# Substitutions in an antibody Fv against a UPF0235 protein

The target is UPF0235 protein ENV53_11625 from a Candidatus Aminicenantes bacterium.

Target sequence: MKKIRSEAETLLFKVRVKTKSSRPGVEVLGNDELLVRVRAAPERGQANEELCQLLARYFNRPRQAVTIISGVTSSSKRVVIEGVESASKPASGGKK

Starting Fv, numbered sequentially along each chain: VH: QVQLVQSGAEVKKPGASVKVSCKASGYTFTGDYIHWVRQAPGQGLEYMGWISHNKGRTNYAQKFQGRVTMTRDTSISTVYMEVRRLRSDDTAVYYCATIINGKAVWGQGTLVTVSS VL: DIVMTQSPSSLSASVGDRVTITCRASQNINELLHWYQHEPGKAPKLLIYAAIVLTGGVTSRFSGSGSGTDFTLTISTLQPEDFATYYCLQAYSNPRTFGGGTKVDIK

In silico complex, binder last:
Amino acid sequence: MKKIRSEAETLLFKVRVKTKSSRPGVEVLGNDELLVRVRAAPERGQANEELCQLLARYFNRPRQAVTIISGVTSSSKRVVIEGVESASKPASGGKK
Amino acid sequence: QVQLVQSGAEVKKPGASVKVSCKASGYTFTGDYIHWVRQAPGQGLEYMGWISHNKGRTNYAQKFQGRVTMTRDTSISTVYMEVRRLRSDDTAVYYCATIINGKAVWGQGTLVTVSS
Amino acid sequence: DIVMTQSPSSLSASVGDRVTITCRASQNINELLHWYQHEPGKAPKLLIYAAIVLTGGVTSRFSGSGSGTDFTLTISTLQPEDFATYYCLQAYSNPRTFGGGTKVDIK
């Protein structure tokens, strides 16, 4: 199978969020699912902002490329990342 | 508050070229991808391709490969789209667009008329 | 390229009607489909992002559903400002592709 470089992709993930973590980061759970640990408490949108910043860094994209499209007040969210390059896609089971 | 401002309408003869600009206002392009879409009279929306503002990389829909060139000037948050060897069926309104924080931002459109 | 088959190509409806428009993708595109409203002389307006998400400032009369290959835009109670042409756009693969459009005319 011929490998084709792709760019400007839109990725959609199911995201489980754990707040008040001492070890923030992004973990791939497979099947377009991520676990994201944030330091922030869940209140006043701080956890959501940290979540988006961590995902932006993980995918090497600016913050405005990351959008929570559902589950804003839930620990289970759906998140879209715009403009992803093939090299920035997560390997299955990888951590960053 | 973010706007994309395109250059004005143009009238061209067959065989000529046209270059349409698209400038960010209230926002500075960084790693954004700017998409180009056109609509000919009586026709649907037609996707043309994209340019990455930062890197200048491009992707063109097959129909436009070889006739369309997209470029950018990173110093003024502006991208350009050029169509060469114009034909009468290139008469259309040309739009630039991007998505920022899940919201679509479109330019106002540029009418290009190709007439003999 | 992913082909988006949109139906119907046109329809006539009255104010108050429920309108349903469909798009079918030639391959799985997950939920990465957008719905646009377009009136001649204006820029297209994003209604539904990622199959189901109503864009801010868009009336709740609009709703989207579907995943994979089959997608639906519904207008629950058609209003005079809704007479326009509607397009689906897949954002799953390059190049992005539009459906052929559905023109909604007054009956």

All structures and binding outcomes here are computed predictions, not laboratory measurements.

## 1. Heavy-chain positions 33 and 101

Phenylalanine in place of heavy-chain Tyr33 (CDR-H1), with tyrosine in place of Asn101 (CDR-H3), is predicted to bind far more weakly than the starting design. Tyr33 hydrogen-bonds to target Glu7, while Asn101 lies against target Gln64 and pairs with its backbone. The variant has no reliable placement, so the missing hydroxyl and the added bulk are both suspects. The starting design remains the incumbent, the best so far.

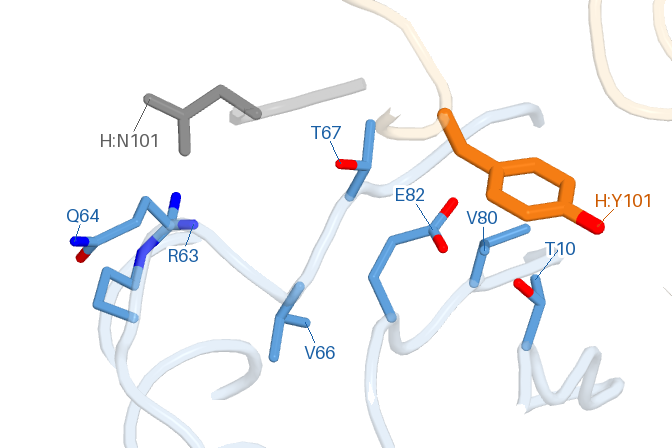
Tyrosine at heavy-chain 101, overlaid on the earlier pose near Gln64 and Thr67, with the old side chain gray, the new orange and target residues blue. Throughout, dashed lines are the polar contacts of just the one model drawn; the text follows the consensus of the predictions, so the two can differ.

## 2. Heavy-chain positions 31 and 100

Proline in place of heavy-chain Gly31 (CDR-H1) and histidine in place of Ile100 (CDR-H3) are expected to hurt severely. The Gly31 backbone hydrogen-bonds to target Arg61, and Ile100 rests on target Gln64. Proline restricts the backbone and histidine is more polar than isoleucine, but without a credible complex neither can be singled out.

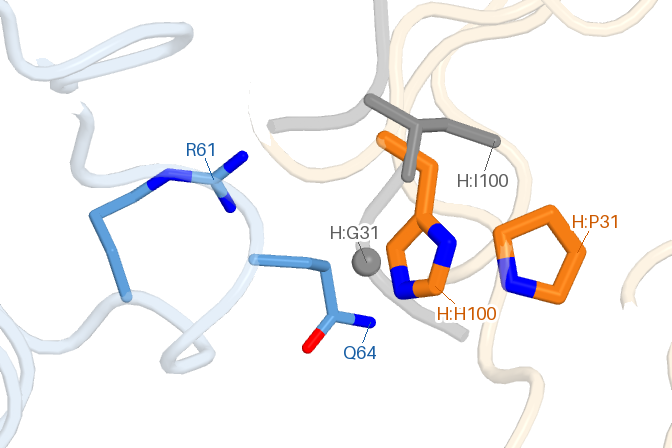
Heavy-chain Pro31 and His100 with target Arg61 and Gln64.

## 3. Heavy-chain position 33

Histidine in place of heavy-chain Tyr33 is predicted to strengthen binding. Tyrosine touches target Glu7, Ala8, Arg61 and Gly83; histidine keeps Gly83 and hydrogen-bonds to Glu9 and Glu85. The pose shifts, moving heavy-chain Trp50 from Glu7 and Ala8 onto Glu9 and letting heavy-chain Ser52 bond to Glu85. A smaller ring with polar nitrogens probably suits these acidic loops better. This variant becomes the incumbent.

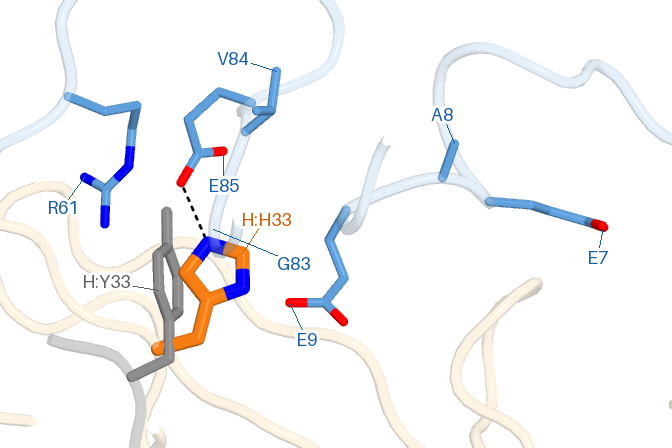
Histidine at heavy-chain 33 with target Glu9, Gly83 and Glu85.

## 4. Light-chain position 94

With tyrosine in place of light-chain Asn94 (CDR-L3), the Fv is predicted to bind more weakly. Asparagine hydrogen-bonds to the backbone of target Glu7, whereas tyrosine only leans on Ala8. Heavy-chain His33 and Trp50 also lose Glu9. Packing by the ring appears to be a poor exchange for backbone hydrogen bonds.

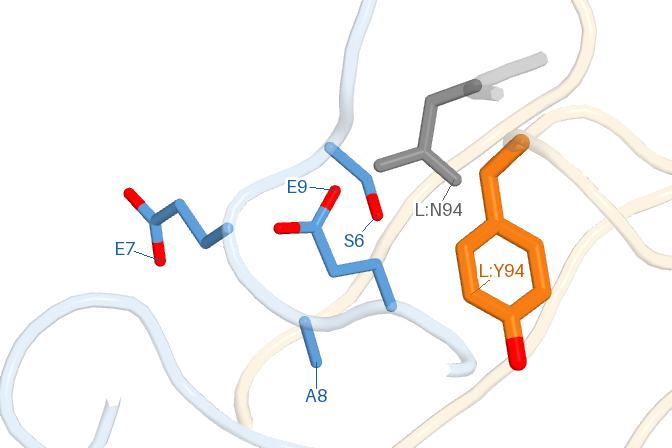
Tyrosine at light-chain 94 beside target Glu7, Ala8 and Glu9.

## 5. Light-chain positions 91 and 94

Tyrosine in place of both light-chain Ala91 and Asn94, in CDR-L3, is predicted to weaken binding greatly, and no dependable pose emerges. Ala91 only grazes target Thr10. Since Tyr94 alone does less harm, the ring at 91 probably adds to the damage, perhaps for lack of room.

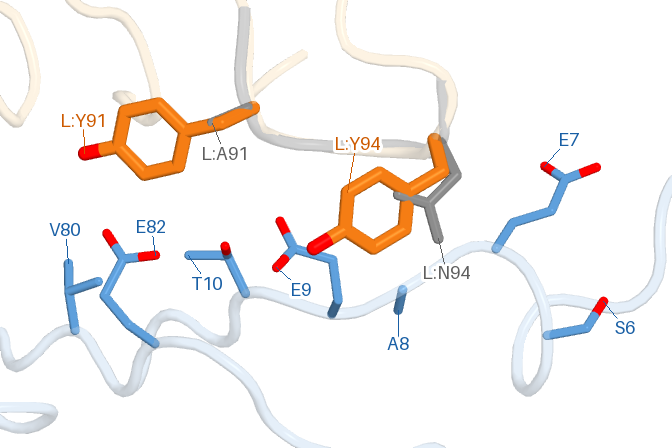
Light-chain Tyr91 and Tyr94, overlaid on the earlier pose near target Glu7 and Thr10.

## 6. Heavy-chain position 52

Asparagine in place of heavy-chain Ser52 (CDR-H2) leaves predicted binding about the same. Both side chains hydrogen-bond to target Glu85, suggesting that either small donor serves. The incumbent keeps serine.

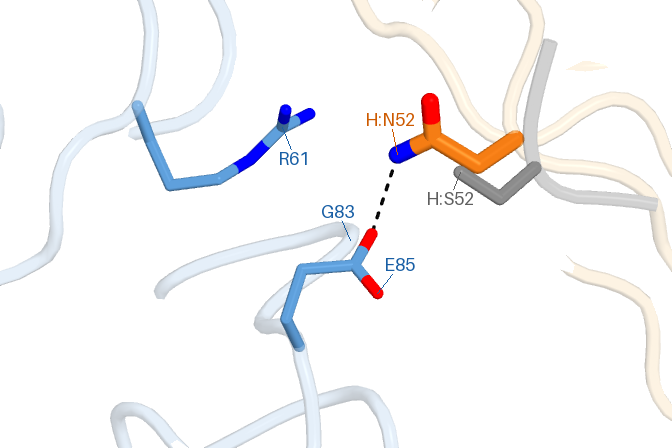
Asparagine at heavy-chain 52 with target Glu85.

## 7. Heavy-chain position 101

Leucine in place of heavy-chain Asn101 is expected to hurt badly. The backbone pairing with target Gln64 disappears, and leucine settles against Thr67, Val80 and Glu82 instead. Heavy-chain Ile99 loses Glu82, and light-chain Glu31 loses target Leu12. The greasy side chain seems to draw CDR-H3 away from Gln64 at a cost that its new packing cannot repay.

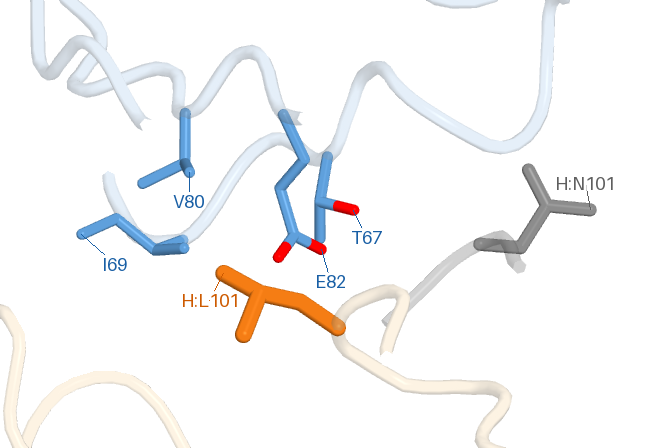
Leucine at heavy-chain 101 near target Thr67, Val80 and Glu82, with the old binder overlaid on the new pose.

## 8. Light-chain positions 91 and 92

A variant with tyrosine in place of light-chain Ala91 and arginine in place of Tyr92 is predicted to bind much more weakly. Both original CDR-L3 residues merely brush target Thr10, so lost contacts explain little, and the new pose is uncertain. Crowding at 91 would fit variant 5, though arginine may also contribute.

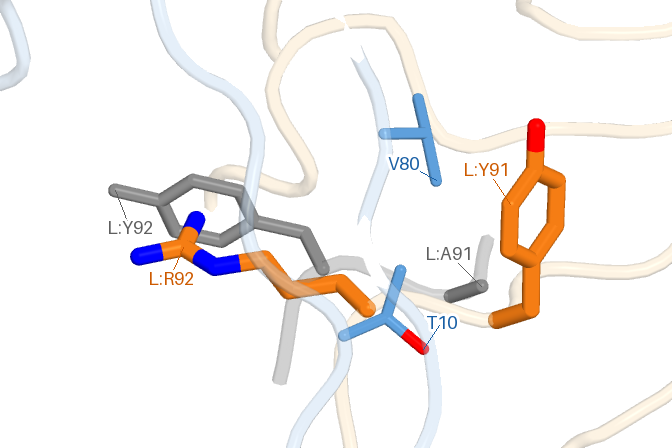
Light-chain Tyr91 and Arg92 with target Thr10 and Val80.

## 9. Heavy-chain position 33 and light-chain position 94

Tyrosine in place of heavy-chain His33, with serine in place of light-chain Asn94, is predicted to weaken binding. The restored tyrosine bonds to target Glu85 and the Gly83 backbone but gives up Glu9. Serine loses the bonds to Glu7 and scarcely reaches Ala8. Undoing variant 3 could itself account for the decline, leaving serine's share unknown.

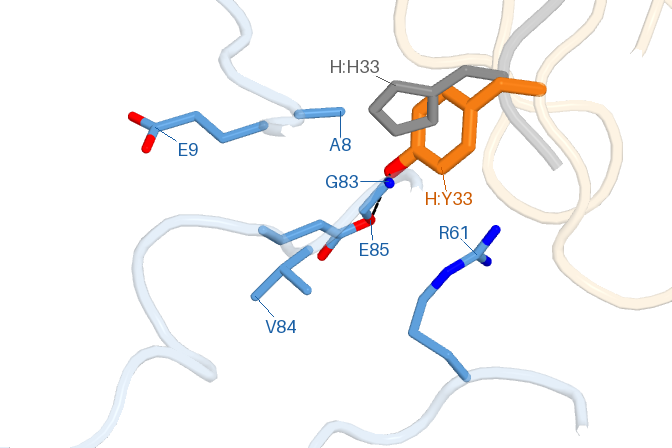
Tyrosine at heavy-chain 33 with target Ala8, Arg61, Gly83 and Glu85.

## 10. Heavy-chain position 50 and light-chain position 96

Histidine in place of heavy-chain Trp50 (CDR-H2) and serine in place of light-chain Arg96 (CDR-L3) are together expected to hurt greatly. In the incumbent, Trp50 covers target Glu9, while Arg96 forms salt bridges with Glu9 and Glu82 and bonds to Thr10. Serine has neither the reach nor the charge for this, a plausible reason why the variant finds no convincing pose, although the smaller ring at 50 may matter too.

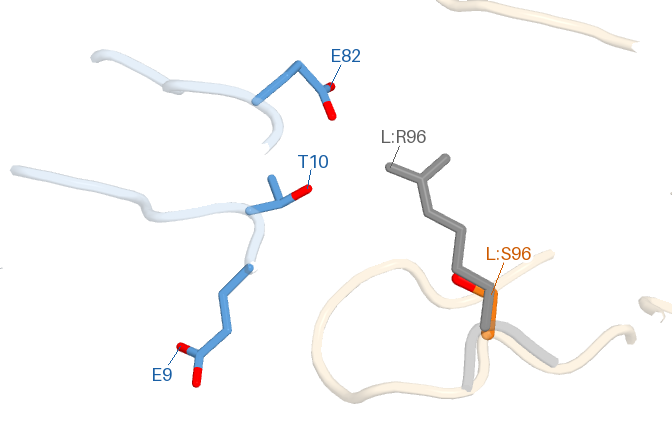
Serine at light-chain 96 with target Glu9, Thr10 and Glu82.

## 11. Heavy-chain position 27 and light-chain position 96

Predicted binding is far weaker with serine in place of heavy-chain Tyr27 (CDR-H1) and glutamate in place of light-chain Arg96. Tyr27 hardly meets target Gln64, though it may support its own loop. Glutamate at 96 would face target Glu9 and Glu82, turning attraction into repulsion. That is the likelier cause, but the pose is unreliable and the substitutions are not separated.

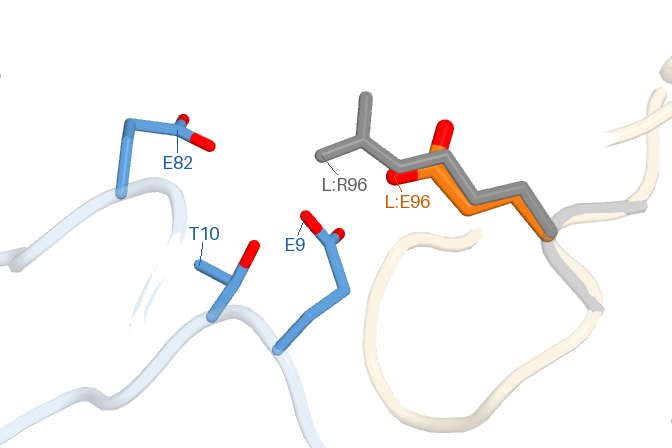
Glutamate at light-chain 96, overlaid on the earlier pose near target Glu9 and Glu82.

## 12. Heavy-chain positions 32 and 57

Alanine in place of heavy-chain Asp32 (CDR-H1), with lysine in place of Arg57 (CDR-H2), is expected to make little difference. Alanine abandons a salt bridge to target Arg61. At 57, a salt bridge to target Glu85 gives way to packing and a hydrogen bond with its backbone. Either these bridges contribute little or the changes offset each other. Neither substitution is kept.

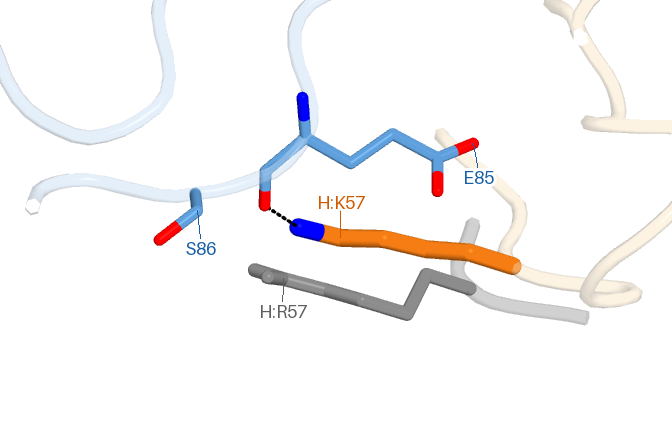
Lysine at heavy-chain 57 with target Glu85 and Ser86.

## 13. Heavy-chain position 100 and light-chain position 32

Glycine in place of heavy-chain Ile100, with serine in place of light-chain Leu32 (CDR-L1), is predicted to weaken binding sharply. Ile100 contacts target Gln64, and Leu32 nestles against Thr10, Leu12 and Val80 on the target's strands. Both substitutions strip away nonpolar surface, which may explain why the Fv can no longer be placed with confidence.

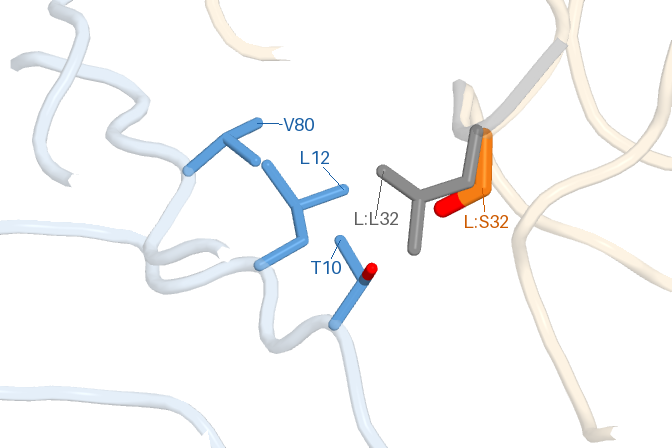
Serine at light-chain 32, overlaid on the earlier pose near target Thr10, Leu12 and Val80.

## 14. Heavy-chain position 59

Glutamine in place of heavy-chain Asn59 (CDR-H2) is predicted to bind about as tightly as the incumbent. Neither amide makes a lasting contact with the target, so the extra length apparently has nothing to act on. Asparagine stays.

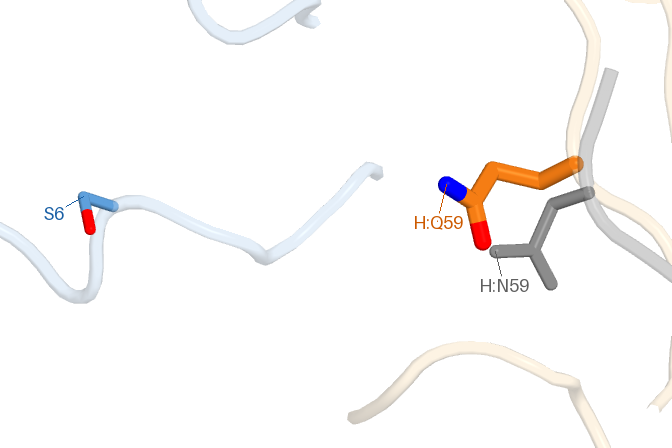
Glutamine at heavy-chain 59 with target Ser6.

## 15. Heavy-chain position 101 and light-chain position 94

Serine in place of heavy-chain Asn101, combined with tyrosine in place of light-chain Asn94, is expected to hurt a great deal. Serine only skims the target around Gln64, losing the backbone pairing, and tyrosine again trades Glu7 for Ala8. The decline exceeds that of Tyr94 alone, implicating serine as well. Small size and polarity thus seem insufficient at 101.

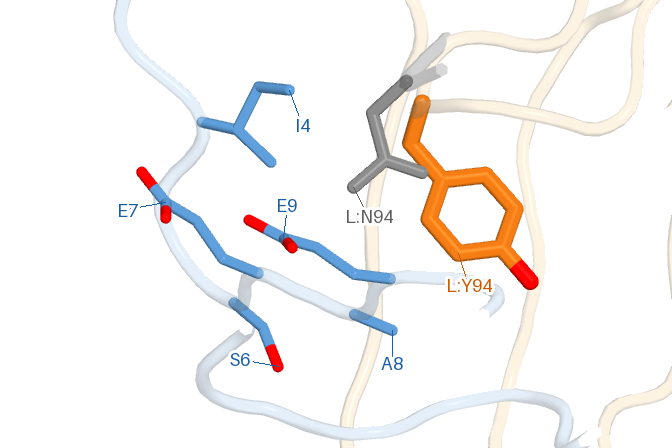
Tyrosine at light-chain 94 near target Glu7, Ala8 and Glu9.

## 16. Heavy-chain position 57 and light-chain position 94

With tyrosine in place of heavy-chain Arg57 and arginine in place of light-chain Asn94, the Fv is predicted to bind more tightly. Tyr57 lies against target Glu85, replacing the salt bridge. Arg94 preserves the backbone pairing with target Glu7 that tyrosine and serine lose, bonds to the backbones of Ala8 and Val84, and forms a salt bridge with Glu9.

Heavy-chain His33 releases Glu9, while Trp50 now hydrogen-bonds to it, and the light-chain Ala91 backbone pairs with target Thr10. A long, positive donor plausibly suits these acidic loops, though the gain cannot be assigned to either substitution alone. This variant becomes the incumbent.

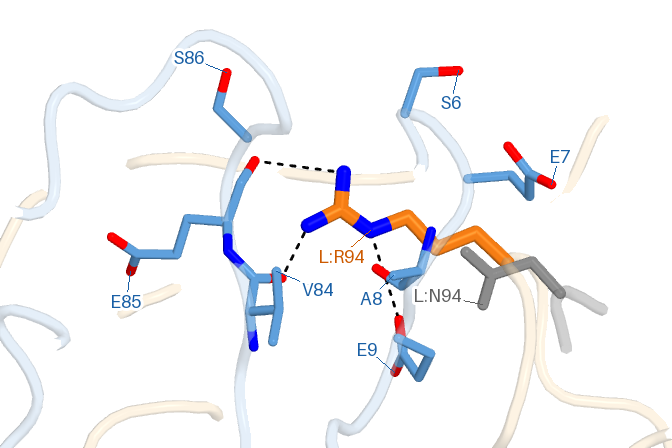
Arginine at light-chain 94 with target Glu7, Ala8, Glu9 and Val84.

## What the predictions favor

The best design carries heavy-chain His33 and Tyr57 and light-chain Arg94. It is predicted to bind far more tightly than the starting Fv, with moderate confidence in the modelled interface.

Final sequence: VH: QVQLVQSGAEVKKPGASVKVSCKASGYTFTGDHIHWVRQAPGQGLEYMGWISHNKGYTNYAQKFQGRVTMTRDTSISTVYMEVRRLRSDDTAVYYCATIINGKAVWGQGTLVTVSS VL: DIVMTQSPSSLSASVGDRVTITCRASQNINELLHWYQHEPGKAPKLLIYAAIVLTGGVTSRFSGSGSGTDFTLTISTLQPEDFATYYCLQAYSRPRTFGGGTKVDIK

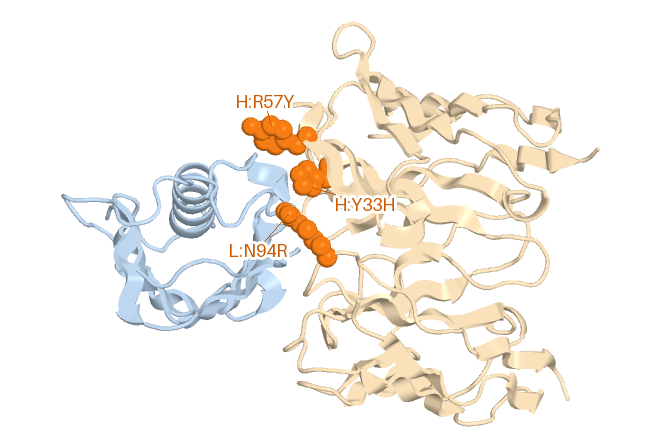
The final complex, with the target pale blue, the binder pale orange and the substituted side chains as orange spheres.

The predictions favor positive charge and hydrogen-bond donors facing the target's glutamates. Light-chain Arg94 and Arg96 meet Glu9, and Arg96 also reaches Glu82. Around Glu85, the preferred set is histidine at heavy-chain 33, a small donor at 52 and tyrosine at 57, the last supported only in company with Arg94.

On the target's strands, the modelled interface rests on nonpolar packing: light-chain Leu32 against Leu12 and Val80, and light-chain Tyr49 and Val53 against Ile69. At the Gln64 helix, heavy-chain Asn101 is favored over every replacement tried, with Ile100 packing alongside.

The predictions disfavor leucine or serine at heavy-chain 101 and tyrosine at light-chain 94. Evidence from paired substitutions also argues against bulk at light-chain 91, loss or reversal of the charge at light-chain 96, and shrinking light-chain Leu32 and heavy-chain Ile100 together.